The target is a DUF4351 domain-containing protein from Cyanophyceae, or possibly one domain of it.

Target sequence: MEESVIYQDIIAKGELKVILRQIKRRFGELPSNTLSQVRGLSVEQLEELGFALLEFQSEEDLRKWLDK

The site is mostly helical. Target Ile6, Tyr7, Ile10, Ile11, Gly14 and Val18 form a largely nonpolar strip, bordered by acidic Glu3, Glu15 and Glu47 and by basic Lys17, Arg21 and Arg25.

The starting design is a helical minibinder of 84 residues: MSQEAVDALMEEVKNQPDPEREADRLHRKRGKIIARLAQILIDEGGADDPELHELHALAMLPSGTFDQFYKFMSLFVKKMMQLQ

In silico complex, binder last:
């Protein structure tokens, strides 16, 4: 049912840190609007992004994924 | 994200009717995600970091006590704070 907001926040921030690190390694710095979109994702969306990121070949793939 | 956040979480858990059951529930819900993050870091240069391997092992436990969950979350936050 309901999950602790504190717990969700800790997990989401950790997922975000790892994902942004991988994006920077593969594609370099993101535009600020794209970065804001990624930072706004839920824990579940960040997990999905982590899987999808493996298949991205460019930043454009990330942007398409975020806009779907 | 800090040890203070983990301490606040554990106070919230401690205030539940059954703190041991609540800690186990939270562990079971998100342990797999944390194990995945630990594995990513191990694969990307952290293979010689015993704390990443400990984090992964704690995350993979099928259940957790209040104290184990506290240790697990503290280690997770410590490792996340060390990332650039």
């Amino acid at each position: 049912m309901e999950e602790s907001v504190i717990y969700q926040d800790i997990i989401a921030k950790g997922e975000l840190k790892v994902i942004l690190r991988q994006i920077k390694r593969r594609f370099g710095e993101l535009p600020s609007n794209t970065l804001s979109q990624v930072r706004g994702l839920s824990v579940e969306q960040l997990e999905e992004l982590g899987f999808a990121l493996l298949e991205f070949q460019s930043e454009e793939d990330l942007r398409k994924w975020l806009d779907k | 994200m800090s040890q203070e956040a983990v301490d606040a979480l554990m106070e919230e858990v401690k205030n539940q009717p059954d703190p041991e059951r609540e800690a186990d529930r939270l562990h079971r819900k998100r342990g797999k995600i944390i194990a995945r993050l630990a594995q990513i870091l191990i694969d990307e240069g952290g293979a010689d970091d015993p704390e990443l391997h400990e984090l992964h092992a704690l995350a993979m436990l099928p259940s957790g006590t209040f104290d184990q969950f506290y240790k697990f979350m503290s280690l997770f936050v410590k490792k996340m704070m060390q990332l650039q």

Structures and the effects of swaps all come from computation, and none is measured. Each step alters the best binder so far, called the template, and is compared with it. Swaps carry forward only when they improve the prediction.

Step 1, Leu41Val, gives a binder predicted to be on par with the template. Leucine on the binder's second helix rests against target Val18, while the shorter valine only grazes Val18 and Arg21. That nonpolar contact seems to contribute little.

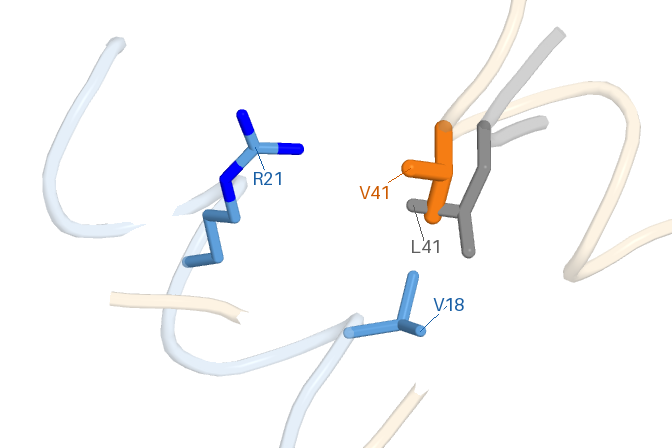
Leu41Val beside target Val18 and Arg21, with the old side chain gray, the new one orange and target residues blue. These views use one predicted model apiece and draw its polar contacts as dashes; the discussion ignores those that don't recur across predictions.

Step 2 introduces Lys29Arg and Met81Asn, with no appreciable effect on predicted binding. Arginine keeps the positive charge and lysine's salt bridge to target Glu3. On the binder's fourth helix, both methionine and asparagine merely brush target Lys17.

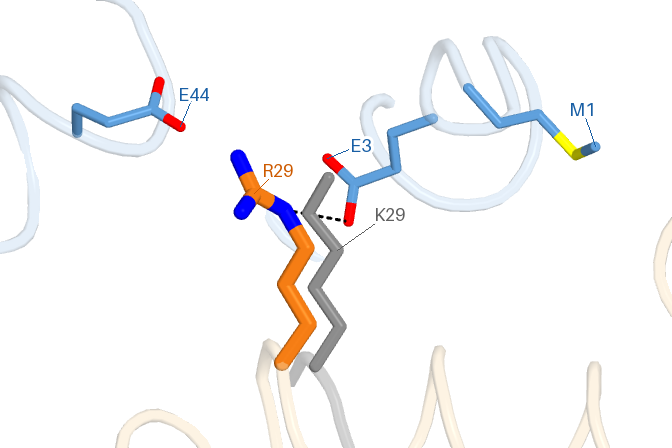
Lys29Arg with target Met1, Glu3 and Glu44.

In step 3, with Arg30Gly and Ile40Thr, the modelled grip tightens. Both lie on the binder's second helix. Arginine bridges to target Glu3 and Glu44 and lies against Tyr7, Ile11 and Val43, whereas glycine has only a backbone hydrogen bond to Tyr7. Threonine keeps isoleucine's contacts with target Val18 and Gln22.

Binder Ile33 now reaches target Ile11, and binder Arg25 and Arg36 pair with target Glu3 and Glu15, respectively. Removing bulk may let the helix settle better, though neither swap can be credited alone. This variant becomes the template.

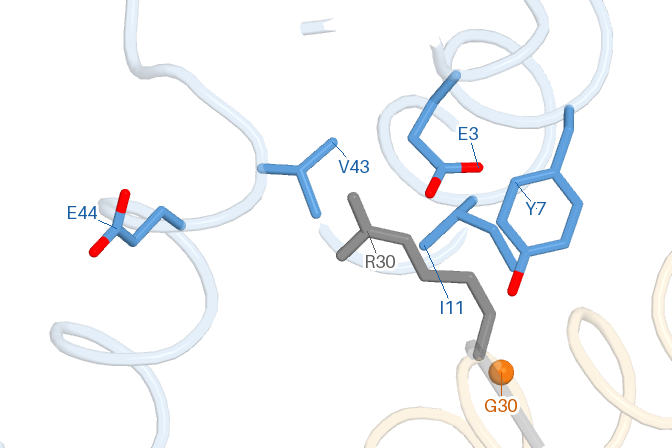
Arg30Gly with target Glu3, Tyr7, Ile11, Val43 and Glu44.

Under Leu37Tyr, step 4, predicted affinity goes down. Leucine on the second helix sits against target Glu15 and Val18. Tyrosine keeps both, hydrogen-bonds to Glu15 and reaches Ile19. However, binder Arg36 loses its salt bridge to Glu15 and binder Thr40 leaves Val18, suggesting that the ring crowds its neighbors.

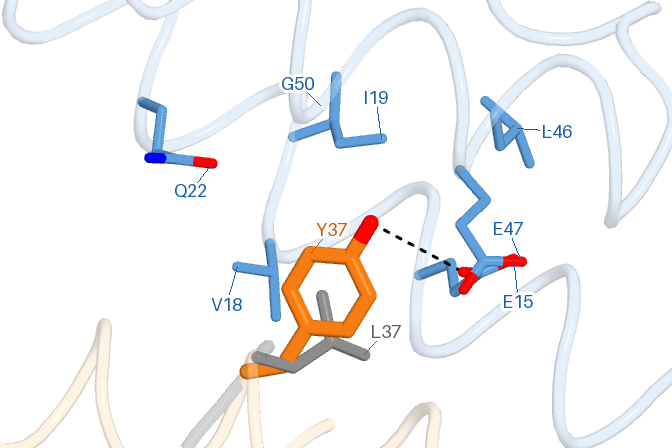
Leu37Tyr among target residues including Glu15, Val18 and Ile19.

With Asn15Ser and Arg25Lys in step 5, computed binding comes out about equal to the template's. Binder position 15, on the first helix, has no lasting target contact either way. Lysine gives up arginine's salt bridge to target Glu3 and just skims target Met1 and Glu2, so that bridge appears dispensable.

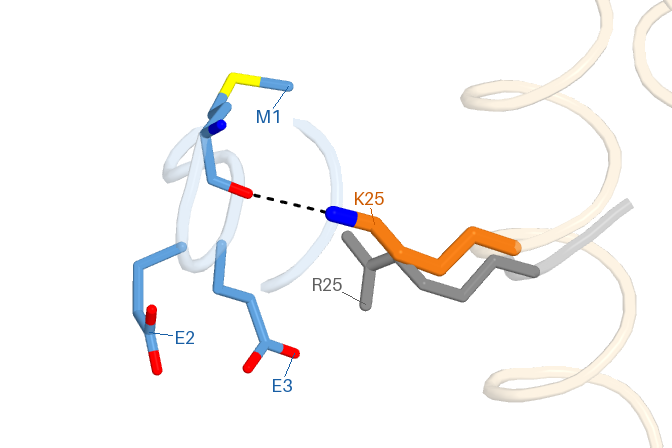
Arg25Lys with target Met1, Glu2 and Glu3.

Step 6, Leu37Trp, yields a binder predicted to be looser than the template. Tryptophan keeps leucine's contact with target Val18 but trades Glu15 for Gly14, hydrogen-bonding to its backbone. Binder Met80 and Leu83 both come off Val18. As with tyrosine, the new bond probably cannot repay the disturbance a large ring causes.

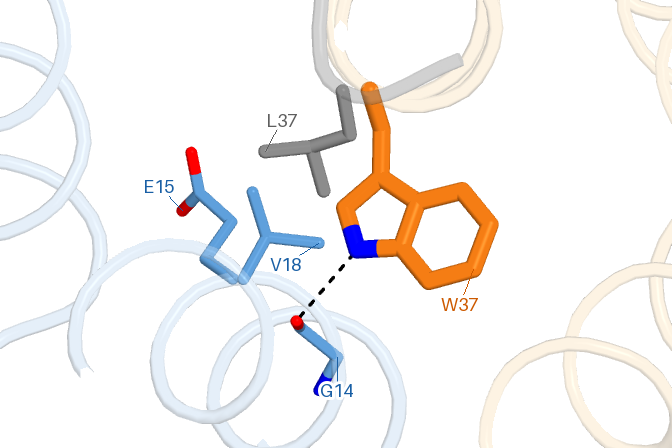
Leu37Trp with target Gly14, Glu15 and Val18.

Step 7 introduces Ile34Tyr, which impairs predicted binding. Isoleucine on the second helix touches target Ile11, and tyrosine adds packing and a hydrogen bond with target Tyr7. Meanwhile binder Gly30 loses its own bond to Tyr7, and binder Ile33 leaves Ile11. The ring seems to displace a better arrangement.

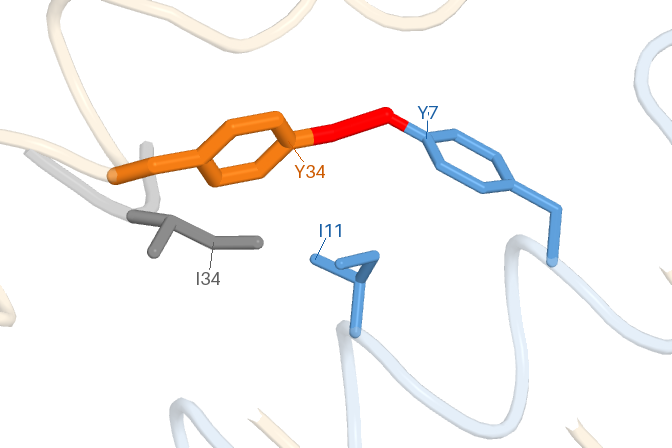
Ile34Tyr with target Tyr7 and Ile11.

In step 8, with Leu9Ile and Leu37Met, the modelled grip loosens. On the binder's first helix, isoleucine adds target Ile6 to leucine's partners, Tyr7 and Ile10. Methionine keeps target Glu15 and Val18 and extends to Gly14, which binder Phe76 no longer touches. It may be intruding on the phenylalanine's space, but either swap could be responsible.

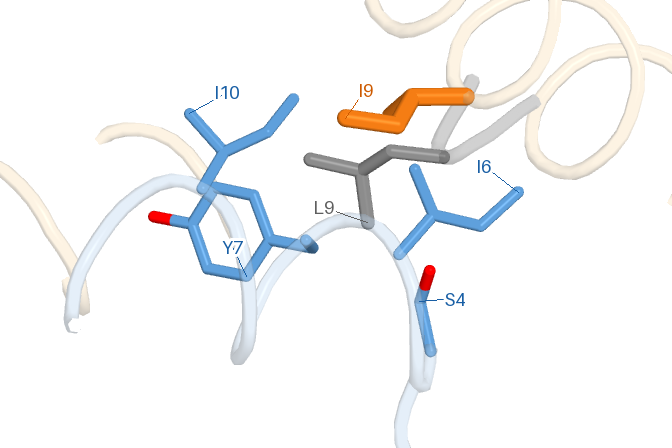
Leu9Ile with target Ser4, Ile6, Tyr7 and Ile10.

Under Leu9Tyr, step 9, expected affinity falls. Tyrosine keeps target Tyr7 but leaves Ile10 for Ser4 and Ile6. Binder Ala5 also loses Ile10, so the ring may be too large for the first helix to lie properly against the nonpolar strip.

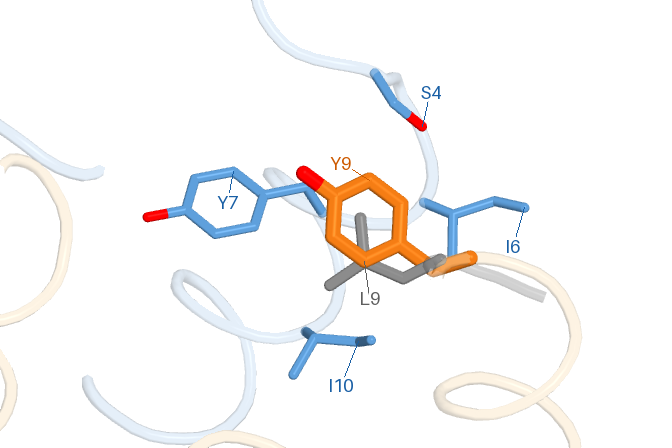
Leu9Tyr with target Ser4, Ile6, Tyr7 and Ile10.

With Leu9Ile and Arg36Trp in step 10, predicted binding comes out weaker than the template's. Isoleucine here touches target Ile6 and Tyr7 but not Ile10. On the second helix, arginine pairs with target Glu15 and rests on Gly50 and Phe51, while tryptophan retains only Gly50. Losing a positive charge beside acidic residues is a plausible cost, although Leu9Ile clouds the attribution.

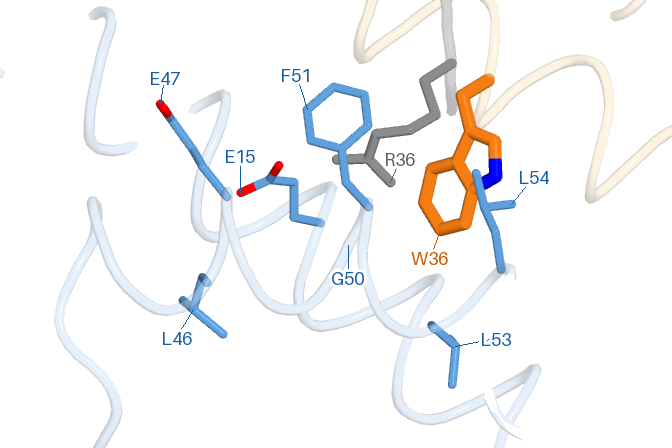
Arg36Trp among target residues including Glu15, Glu47, Gly50 and Phe51.

Step 11, Gln84Asn, leaves the binder level with the template in the prediction. Neither amide holds a steady contact with the target from the binder's C-terminus, so shortening it changes little.

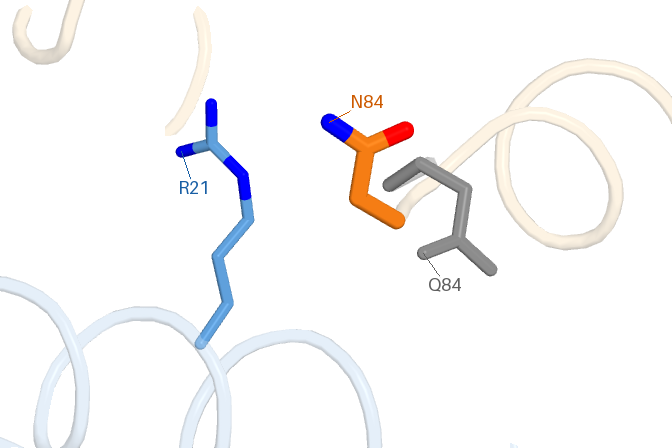
Gln84Asn with target Arg21.

Step 12 introduces Ala5Leu, with no real effect on computed binding. Alanine on the first helix touches target Ile10, and leucine reaches Ile6 as well. There is apparently room for a larger group, but no reward for it.

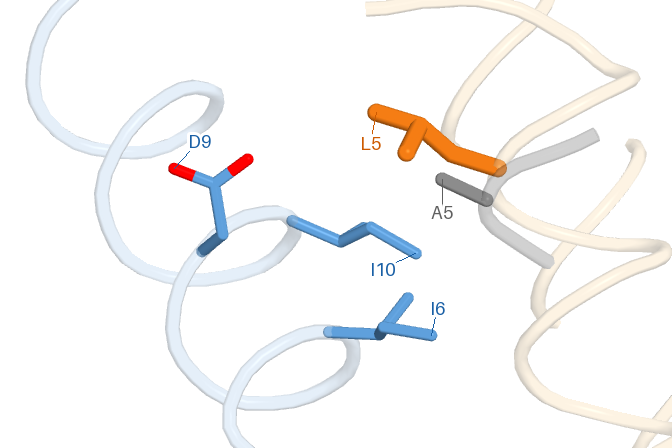
Ala5Leu with target Ile6, Asp9 and Ile10.

In step 13, with Glu12Trp, the modelled grip neither tightens nor loosens. Glutamate on the first helix hydrogen-bonds to target Ser4 and touches Ile6, whereas tryptophan lies against Glu3 and Ser4. This edge of the site seems to accept quite different chemistries.

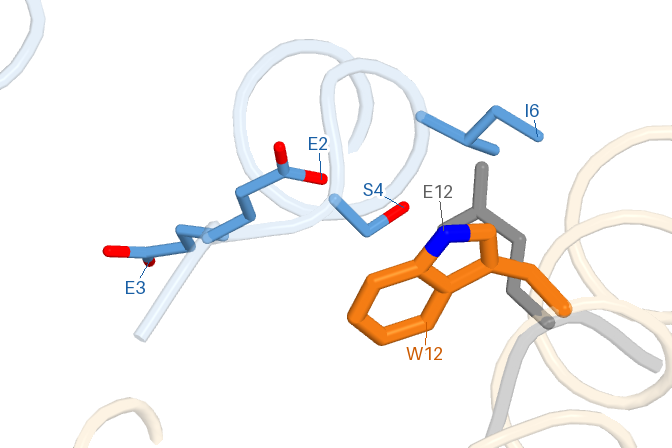
Glu12Trp with target Glu2, Glu3, Ser4 and Ile6.

Under Val6Ile and Phe69Leu, step 14, predicted affinity holds steady. On the first helix, isoleucine turns valine's glancing touch on target Ile10 into proper packing. On the fourth, leucine loses phenylalanine's contact with target Tyr7. The two effects may both be small, or they may cancel.

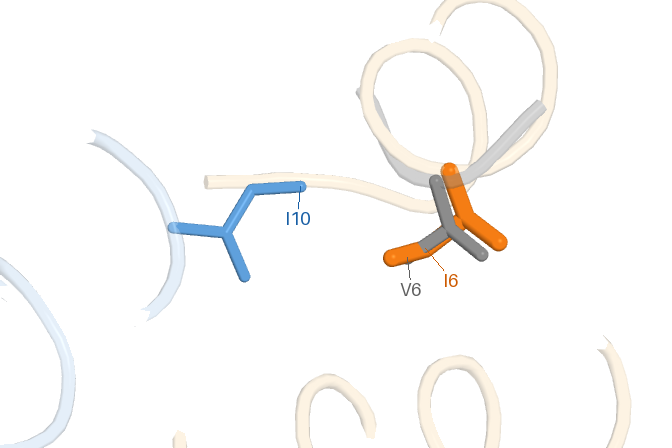
Val6Ile with target Ile10.

With Arg25Lys alone in step 15, expected binding comes out much like the template's. The salt bridge from the second helix to target Glu3 again disappears, and lysine scarcely reaches target Met1. Binder Lys29 still pairs with Glu3, which may make another positive partner unnecessary.

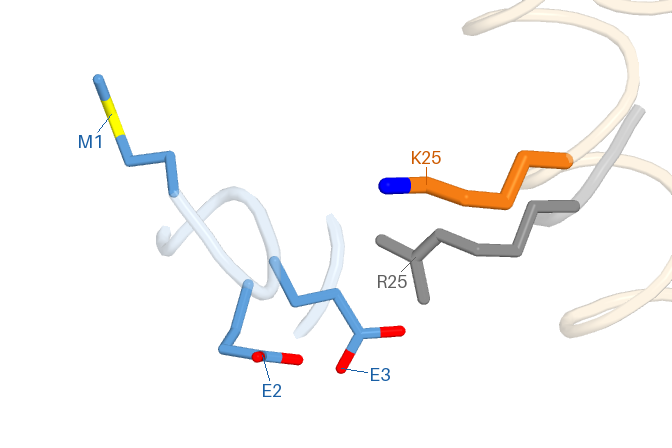
Arg25Lys with target Met1, Glu2 and Glu3.

Step 16, Leu9Val, gives a binder predicted to match the template. Valine keeps target Tyr7 and exchanges Ile10 for Ile6. Tyrosine at this position also loses Ile10, so its penalty more likely reflects bulk than that contact alone.

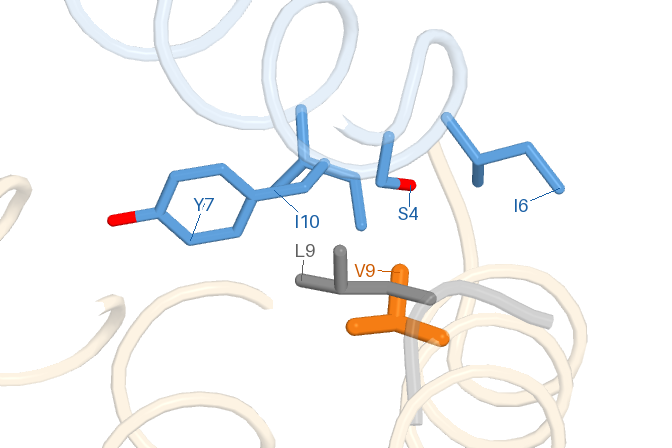
Leu9Val with target Ser4, Ile6, Tyr7 and Ile10.

Step 17 introduces Phe76Leu, which impairs modelled binding. From the fourth helix, phenylalanine covers target Ile10, Ile11 and Gly14, while leucine only grazes the two isoleucines. Glycine's lack of a side chain leaves a hollow in the target helix, which the broad ring probably fills better than leucine can.

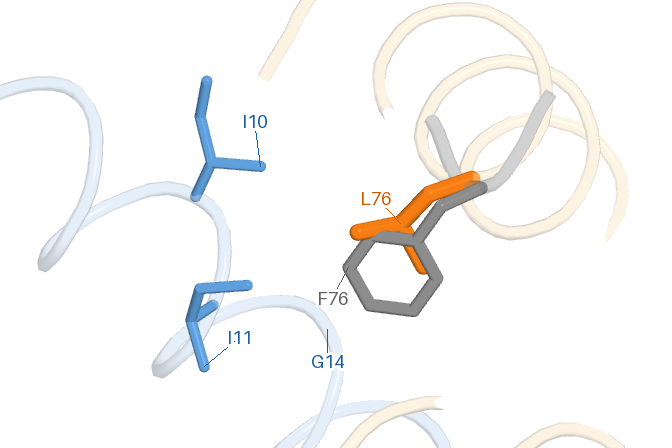
Phe76Leu with target Ile10, Ile11 and Gly14.

In step 18, with Leu41Glu, the predicted grip tightens. In this template, leucine lies against target Val18 and Arg21. Glutamate keeps the Val18 contact and forms a salt bridge with Arg21, and binder Leu83 regains a backbone hydrogen bond to target Lys17. Valine made no difference here in the starting design, which suggests that the gain comes from matching the target's positive charge. The swap is kept.

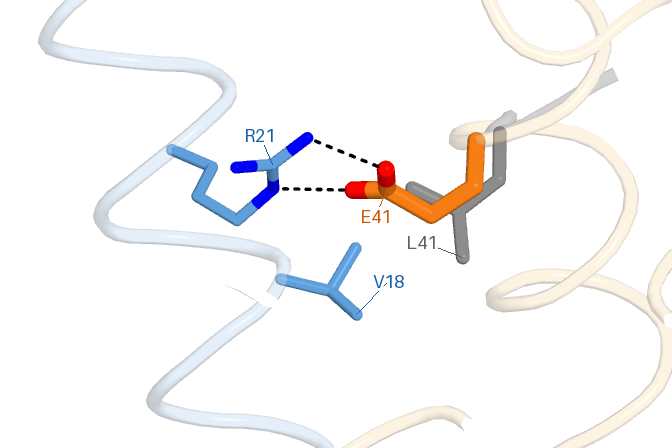
Leu41Glu with target Val18 and Arg21.

The best design overall carries Arg30Gly, Ile40Thr and Leu41Glu. It is predicted to bind better than the starting design, and its interface is modelled with confidence.

Final sequence: MSQEAVDALMEEVKNQPDPEREADRLHRKGGKIIARLAQTEIDEGGADDPELHELHALAMLPSGTFDQFYKFMSLFVKKMMQLQ

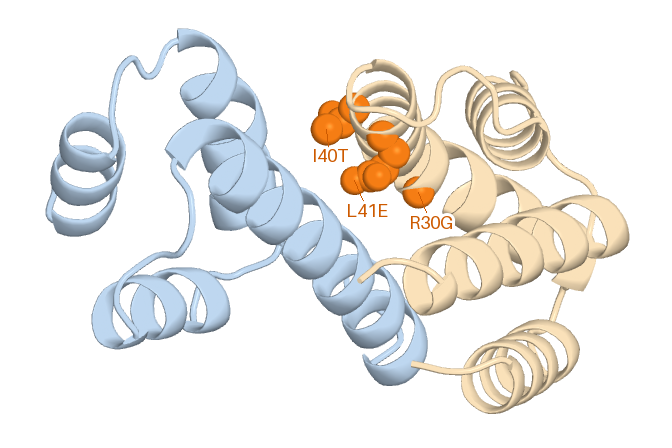
The final complex, with the target pale blue, the binder pale orange and side chains that differ from the start as orange spheres.

The predictions favor a binder that covers the target's nonpolar strip without crowding it. That means a broad ring at binder position 76 over target Ile10, Ile11 and Gly14, and moderate aliphatic side chains at binder positions 34 and 37 against target Ile11 and Val18. Leucine or valine suits position 9 beside target Tyr7. Glycine at 30 and threonine at 40 are favored as a pair.

Along the borders, the predictions favor complementary charge: glutamate at binder position 41 facing target Arg21 and, less certainly, arginine at 36 near target Glu15 and Glu47. Binder positions 5, 12, 25 and 84 tolerate the swaps tried. The changes to avoid are shrinking Phe76 to leucine and placing large aromatic rings at 9, 34 or 37, which lower predicted binding even when they add a hydrogen bond.